The target was the penicillin-binding protein transpeptidase domain-containing protein from the Parcubacteria group.

Target sequence: MSVAVAAKTGTAQVPKKGCSDCYNIWISAFAPYEDPKIVLIIMLEDVEGKLSGVVVPVAKEILNWYFSK

Starting nanobody, numbered sequentially along the chain: QVQLQESGGGLVQPGGSLRLSCAASGSDRPFDLMGWYRQDPGKGRELVALIDSYLDTLYAGSVKGRFTISRDNAKNTVYLEMSSLKPEDTAVYYCNAWLELGSDIFEFFWGQGTQVTVSS

Here is the predicted structure of the unmutated complex.
């Protein structure tokens, strides 16, 4: 079984006291690409830069769960 | 066409070990994320372990220290080394893989599953 996904990420650096490398990060996705059944939007606030990629695994887990039922 | 085929499941006693394999066919390029999920009947699949193209790994808390995920990009294969198995590890284990097709377009795949049963 396979599912095609359209997804886009975004990042914006956030000035925060005590953190010079913090970001708001988001992902927006819909799936299946050809006939969408779900739209998923996740935003993580005040994330340290080395953790900015964490939104992608989170979105994948949610989509994996949604299409596993 | 991409296909994922799991193998290595079976019946094992508590404390035992198994090695699961998932071979991917039909892709000319490596997957950006591969992993293992497991499922009890009537429930959703739960994460067991993930490995990305940089070989960074993530484990569910319940398996950390007992399971090891690895991948061989030349063979397009992901492995799960399972040790110190408990009855709670009994489940169907599913391979999952994500592939980037183009700008902002991805595809994910599920295998058919392999049964792991831990019982005396």
């Amino acid at each position: 079984m396979s599912v095609a996904v359209a997804a886009k990420t975004g990042t914006a650096q956030v000035p925060k006291k005590g953190c010079s490398d913090c970001y708001n990060i988001w992902i927006s996705a819909f799936a299946p690409y050809e006939d969408p059944k779900i739209v998923l939007i996740i935003m993580l606030e005040d994330v340290e830069g080395k953790l900015s990629g964490v939104v992608v695994p989170v979105a994948k887990e949610i989509l994996n769960w949604y299409f596993s039922k | 066409q991409v296909q994922l085929q799991e193998s290595g499941g079976g019946l094992v006693q508590p404390g035992g070990s198994l090695r699961l394999s998932c071979a991917a066919s039909g892709s000319d390029r490596p997957f950006d994320l591969m992993g293992w999920y497991r499922q009890d009947p009537g429930k959703g699949r739960e994460l067991v372990a993930l490995i990305d193209s940089y070989l960074d790994t993530l484990y569910a808390g319940s398996v950390k220290g007992r399971f090891t995920i690895s991948r061989d990009n030349a063979k397009n294969t992901v492995y799960l080394e399972m040790s110190s198995l408990k009855p709670e590890d009994t489940a169907v284990y599913y391979c999952n893989a994500w592939l980037e097709l183009g700008s902002d377009i991805f595809e994910f795949f599920w295998g058919q599953g392999t049964q792991v049963t831990v019982s005396s």

All structures and binding outcomes here were computed, and none has been measured.

Round 1 changed the binder's tryptophan 98 to tyrosine, and predicted binding went down sharply. In the starting design, which served as the template, this CDR3 tryptophan lay against the target's Val5, Lys60, Leu63 and Asn64 and hydrogen-bonded to Asn64, bridging a strand and a helix. The mutant could not be placed reliably on the target, so its contacts were unknown. Tyrosine's smaller ring and differently placed polar group probably could not do both jobs.

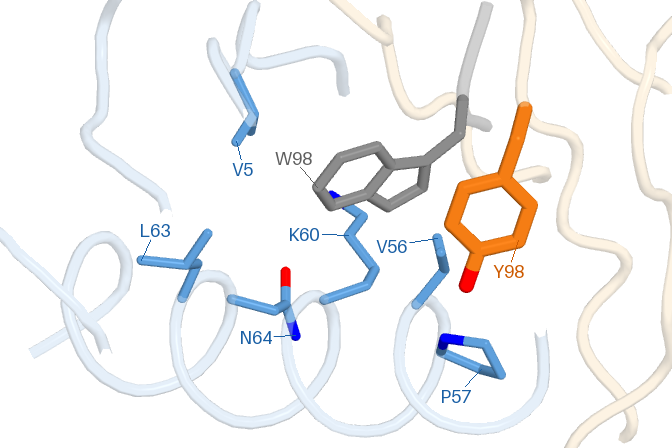
Tryptophan 98 to tyrosine near the target's Val5, Lys60, Leu63 and Asn64, with the old side chain gray, the new one orange and target residues blue. Each close-up shows one of several predicted models, with close polar atoms joined by dashes; some don't hold up in repeat predictions, and the text doesn't count them.

Round 2 paired leucine 33 to isoleucine with phenylalanine 108 to tyrosine, which pushed predicted binding far downward. The binder's Leu33, in CDR1, had rested on the target's Lys60. Its Phe108, in CDR3, had made a backbone hydrogen bond with Val3 and set its ring among the target's Val3, Val5, Leu63 and Phe67. No dependable complex emerged. A hydroxyl could be costly in such oily surroundings, though either mutation might have been responsible.

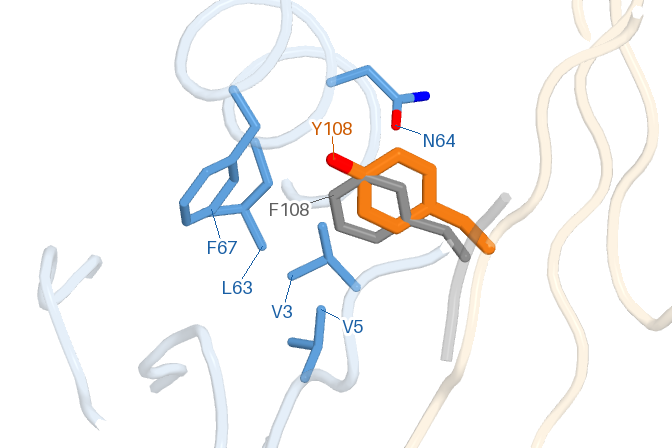
Phenylalanine 108 to tyrosine, with the target's Val3, Val5, Leu63 and Phe67.

In round 3, tryptophan 98 to glutamine and isoleucine 105 to leucine had a strongly unfavorable effect on predicted binding. The binder's Ile105, also in CDR3, had touched the target's Ala6 and Tyr33, but the mutant's position was too uncertain to read. Glutamine can hydrogen-bond yet lacks tryptophan's broad face, so round 1 made position 98 the likelier culprit.

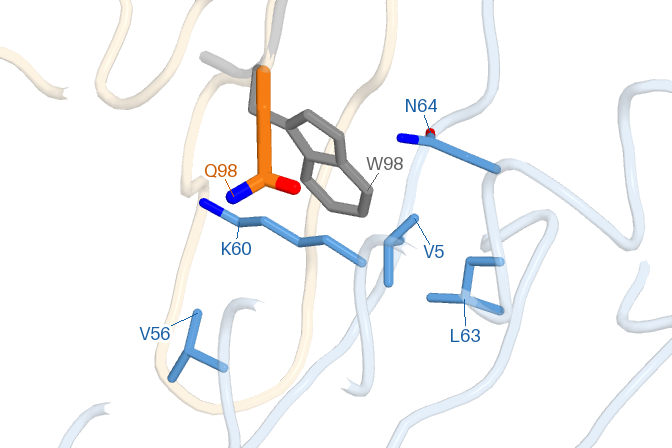
Tryptophan 98 to glutamine, overlaid on the template's pose near the target's Val5, Lys60, Leu63 and Asn64.

Round 4 took phenylalanine 109 to glutamate, and the prediction placed it far below the template. This CDR3 ring had contacted only the target's Ser2, yet without it the binder found no convincing fit. So modest a contact did not explain the loss. Perhaps a hydrophobic side chain here helped hold the loop in shape.

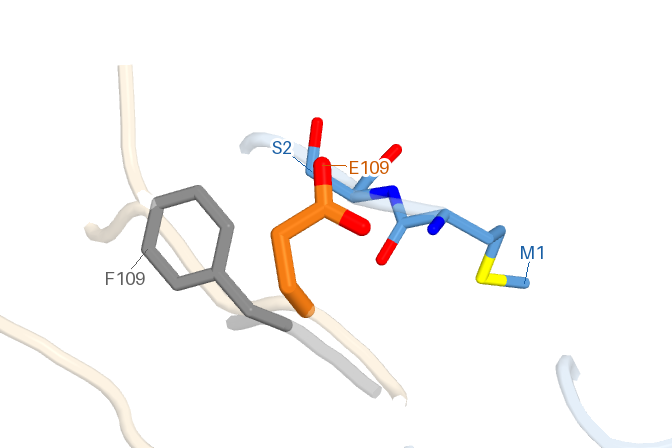
Phenylalanine 109 to glutamate, overlaid on the template's pose beside the target's Met1 and Ser2.

With aspartate 104 to serine in round 5, the binder was expected to bind about as tightly as before. Asp104, in CDR3, had formed a salt bridge with the target's Lys8 and a backbone hydrogen bond with Ala7. Serine lost the salt bridge, kept the backbone bond and added a hydrogen bond of its own to Ala7's backbone. That exchange may have roughly balanced out, and the template kept its aspartate.

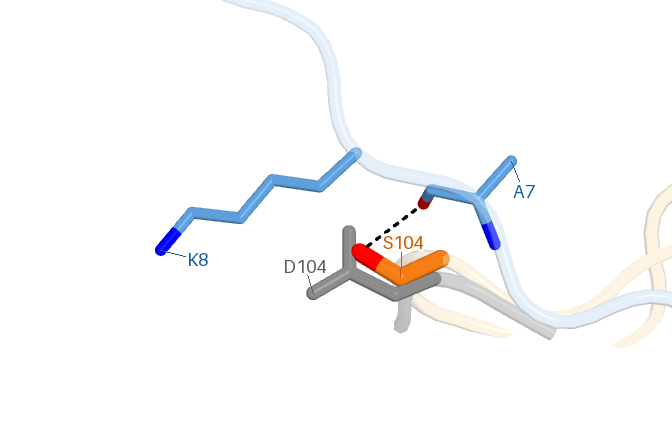
Aspartate 104 to serine, with the target's Ala7 and Lys8.

Round 6 combined phenylalanine 106 to isoleucine with phenylalanine 108 to leucine, and predicted binding fell steeply. The binder's Phe106, another CDR3 residue, had paired its backbone with the target's Val5 and leaned on Ala7, while Phe108 occupied the hydrophobic patch around Leu63. The mutant had no trustworthy placement. Both replacements were still greasy, suggesting that ring size or shape mattered at one or both positions.

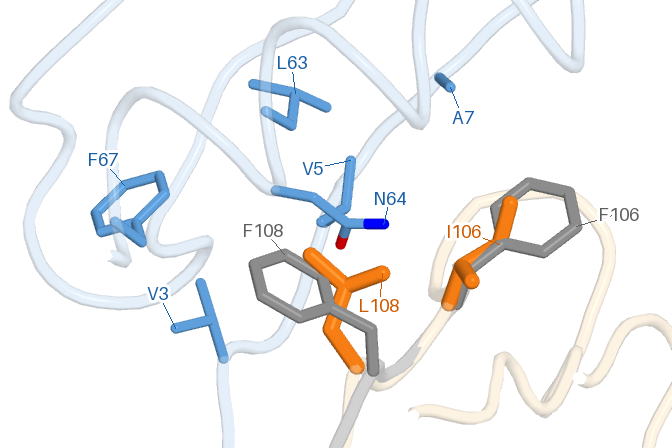
Phenylalanine 106 to isoleucine and phenylalanine 108 to leucine, overlaid on the template's pose near the target's Val3, Val5, Ala7, Leu63 and Phe67.

In round 7, phenylalanine 109 to glutamine drove predicted binding a long way down. As with glutamate, the ring that had met the target's Ser2 was gone and the complex could not be modelled with confidence. Glutamine is neutral, so charge alone was unlikely to explain round 4. Lost hydrophobic character fitted both results.

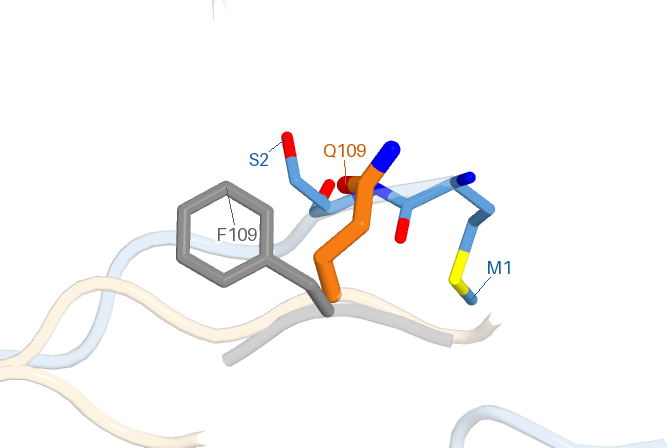
Phenylalanine 109 to glutamine, overlaid on the template's pose next to the target's Met1 and Ser2.

Round 8 tried aspartate 104 to threonine with phenylalanine 106 to leucine, and the computed effect on binding was very unfavorable. The mutations removed the charge facing the target's Lys8 and the ring lying on Ala7, and left no reliable binding arrangement. Since serine had been tolerated at 104, suspicion fell on the loss of Phe106, although threonine's branched side chain could have contributed.

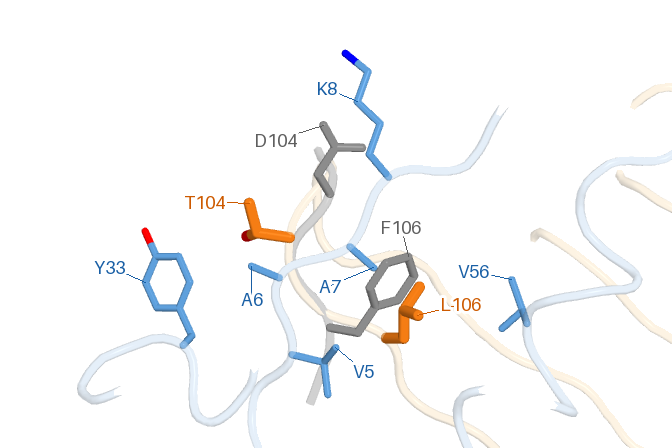
Aspartate 104 to threonine and phenylalanine 106 to leucine, along the target's Val5, Ala6, Ala7 and Lys8.

Round 9 changed leucine 33 to phenylalanine, which came out below the template in predicted binding. The new ring touched the target's Val56 instead of Lys60. The binder's Asp104 gained contact with Lys8, but its framework residues Tyr37 and Arg45 no longer nestled against the target's Asn64 and Ser68, respectively, and Trp98 lost its hydrogen bond to Asn64. The bulkier residue seemed to have nudged the binder away from the helix.

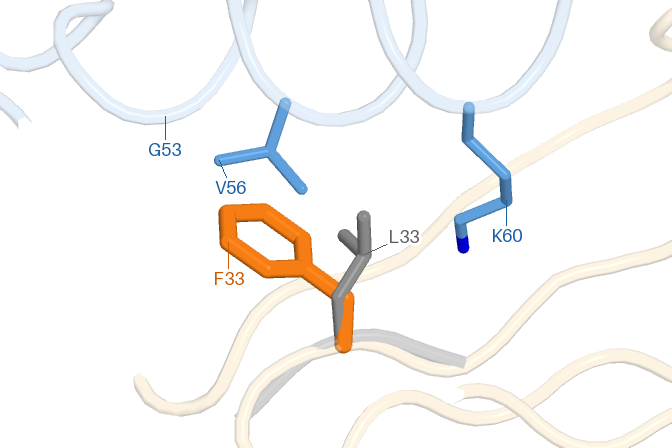
Leucine 33 to phenylalanine, with the old binder overlaid on the new pose near the target's Gly53, Val56 and Lys60.

With phenylalanine 109 to leucine in round 10, the binder was predicted to hold on about as tightly as the template. Leucine kept the contact with the target's Ser2, and the binder's Leu50 picked up one with Glu61. Set beside glutamate and glutamine, this suggested that position 109 needed a hydrophobic side chain but not necessarily an aromatic one. The mutation was not carried forward.

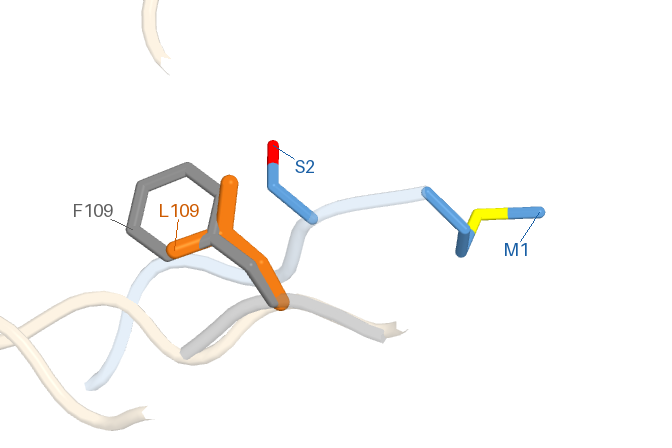
Phenylalanine 109 to leucine, with the target's Met1 and Ser2.

Round 11 combined isoleucine 105 to leucine with glutamate 107 to isoleucine, and predicted binding went up. The binder's Leu105 stayed on the target's Tyr33 but let go of Ala6. In CDR3's position 107, isoleucine gave up glutamate's hydrogen bond to Ser2 while still covering Ser2 and Ala4. Lost contacts hardly explained a gain, but isoleucine favors extended strands and may have suited a loop running alongside the target's strand. Neither mutation was tested alone, and both entered the new template.

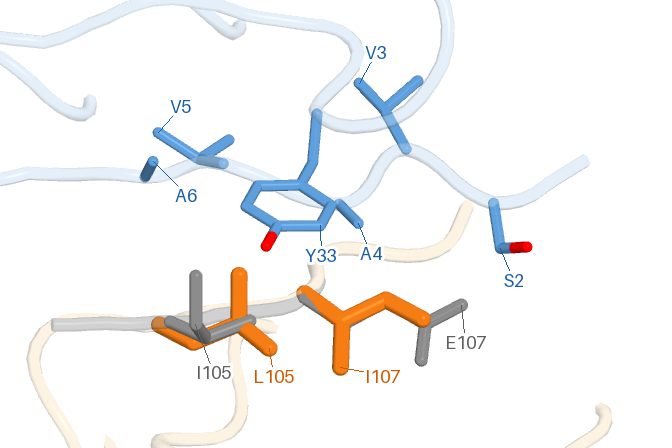
Isoleucine 105 to leucine and glutamate 107 to isoleucine, with the target's Ser2, Ala4, Ala6 and Tyr33.

In round 12, asparagine 96 to phenylalanine with leucine 105 to alanine sent predicted binding far downward. The binder's Asn96, at the base of CDR3, had hydrogen-bonded to the target's Asn64, which a phenylalanine side chain cannot do. Alanine was probably too short to reach the target's Tyr33 as leucine had. With no credible complex to inspect, the two effects could not be separated.

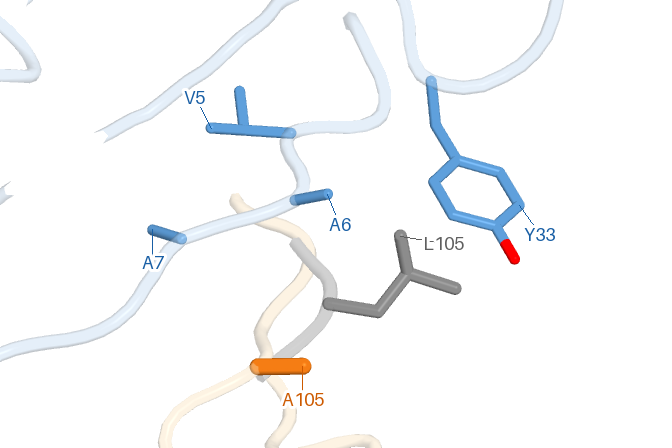
Leucine 105 to alanine, near the target's Ala6 and Tyr33.

Round 13 tested asparagine 96 to tyrosine alone, and its predicted effect on binding was severely unfavorable. The mutant could not be positioned with any certainty. Tyrosine can hydrogen-bond, but its hydroxyl sits much farther out than asparagine's amide. A large ring probably did not fit beside the target's Asn64, which the binder's Tyr37, Trp98 and Trp110 also contacted.

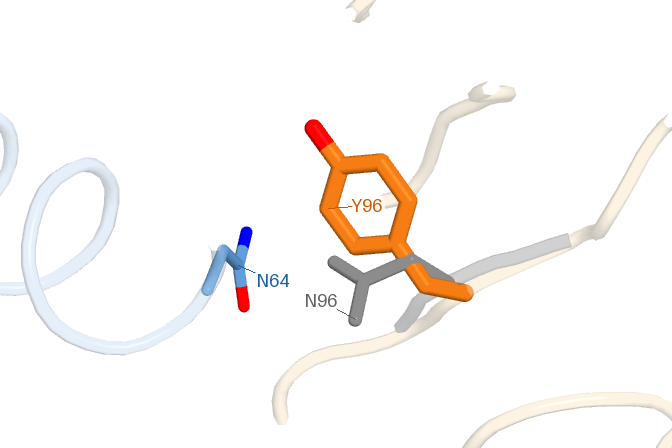
Asparagine 96 to tyrosine, overlaid on the template's pose by the target's Asn64.

Round 14 introduced aspartate 104 to tyrosine and returned leucine 105 to isoleucine, landing below the template in predicted binding. The binder's Tyr104 kept the backbone bond to the target's Ala7 and still lay against Lys8, but made no salt bridge. Ile105 regained Ala6 alongside Tyr33. Serine had managed without that salt bridge, perhaps thanks to an extra hydrogen bond that tyrosine lacked. Undoing part of round 11 could also have caused the drop.

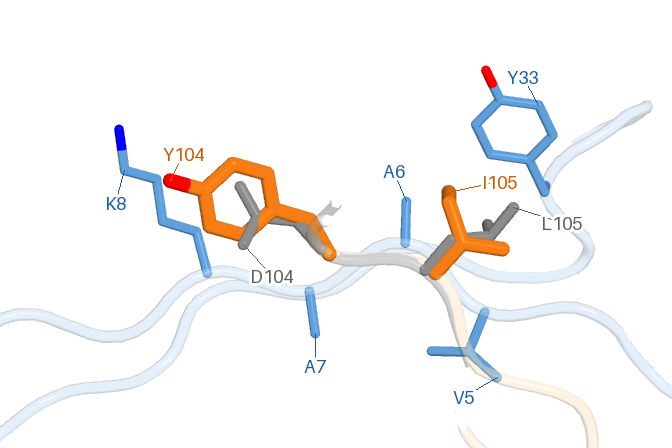
Aspartate 104 to tyrosine and leucine 105 to isoleucine, with the target's Ala6, Ala7, Lys8 and Tyr33.

With asparagine 96 to aspartate and phenylalanine 106 to tyrosine in round 15, the binder was expected to bind far less tightly. Both changes were subtle, yet no well-defined complex remained. Aspartate put a charge where an amide had bonded to the target's Asn64, and tyrosine added a hydroxyl to the ring that had rested on Ala7. Either could have been hard to accommodate away from water.

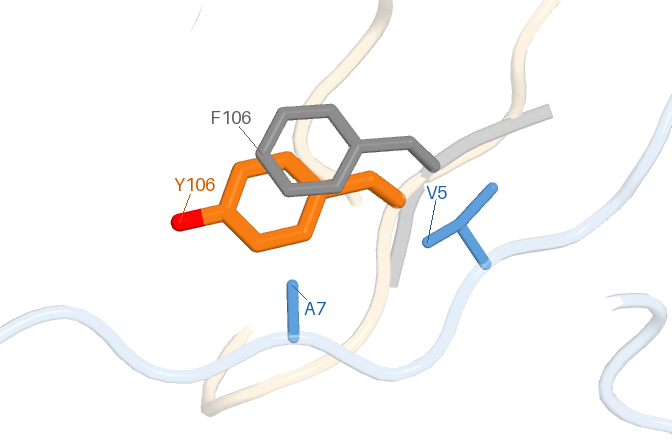
Phenylalanine 106 to tyrosine, with the target's Val5 and Ala7.

Round 16 paired asparagine 96 to histidine with phenylalanine 108 to valine, and predicted binding dropped heavily. The binder's placement was again unresolved. Histidine may have been too bulky to reproduce the hydrogen bond to the target's Asn64, and valine too small to fill the space among Val3, Val5, Leu63 and Phe67. Other replacements at both positions had accompanied large losses, so neither could be singled out.

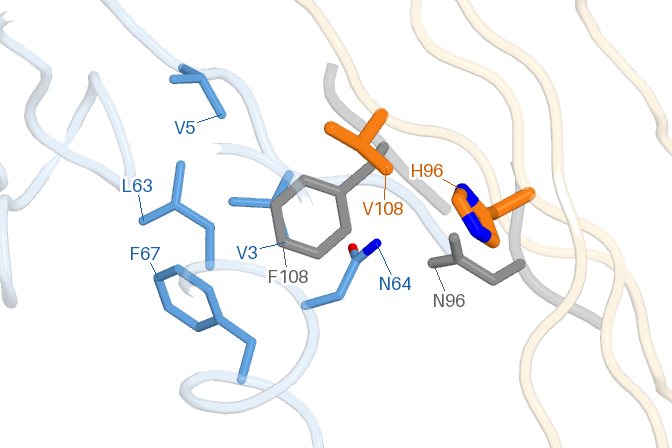
Asparagine 96 to histidine and phenylalanine 108 to valine, with the target's Val3, Val5, Leu63, Asn64 and Phe67.

In round 17, leucine 33 to aspartate pushed predicted binding upward. Where leucine had simply rested against the target's Lys60, aspartate formed a salt bridge with it, although the binder's Tyr37 lost some close contact with Asn64. A short, negative side chain apparently suited this lysine better than leucine or the bulkier phenylalanine. The mutation joined the template.

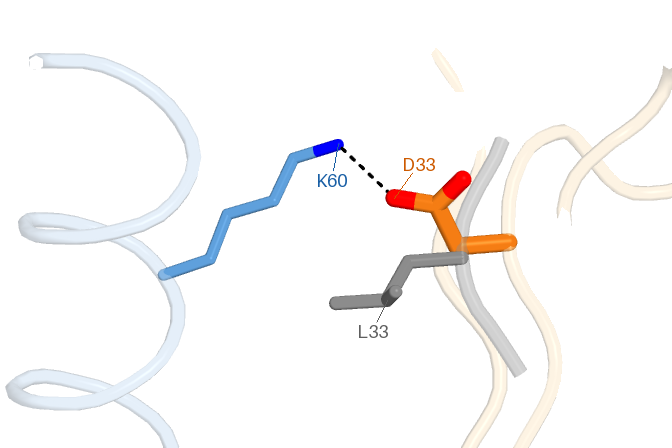
Leucine 33 to aspartate, with the target's Lys60.

That design was the best overall, carrying leucine 33 to aspartate, isoleucine 105 to leucine and glutamate 107 to isoleucine. It was predicted to bind far better than the starting nanobody, with moderate confidence in the modelled interface.

Final sequence: QVQLQESGGGLVQPGGSLRLSCAASGSDRPFDDMGWYRQDPGKGRELVALIDSYLDTLYAGSVKGRFTISRDNAKNTVYLEMSSLKPEDTAVYYCNAWLELGSDLFIFFWGQGTQVTVSS

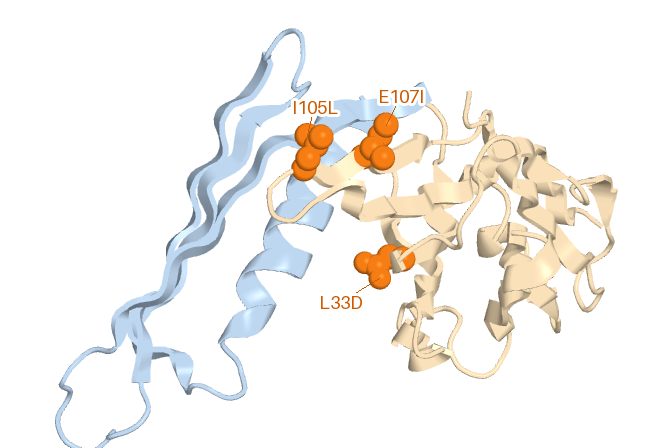
The final complex, with the target pale blue, the binder pale orange and the side chains that differ from the start as orange spheres.

For this target, the predictions favored a CDR3 that ran along the strand from Met1 to Lys8, held by backbone hydrogen bonds from binder positions 104, 106, 108 and 110. They favored tryptophan at 98, spanning strand and helix, and a small, neutral asparagine at 96 facing the target's Asn64. Phenylalanine looked worth keeping at 106, over the target's Ala7, and at 108, in the patch of Val3, Val5, Leu63 and Phe67, though both were only ever changed alongside other residues.

Around that core, the predictions preferred aspartate at binder position 33 to meet the target's Lys60, and leucine at 105 together with isoleucine at 107. Position 104 accepted aspartate or serine, and 109 accepted phenylalanine or leucine. They argued against smaller replacements for Trp98, polar residues at 109, and bulky rings at 33 or 96.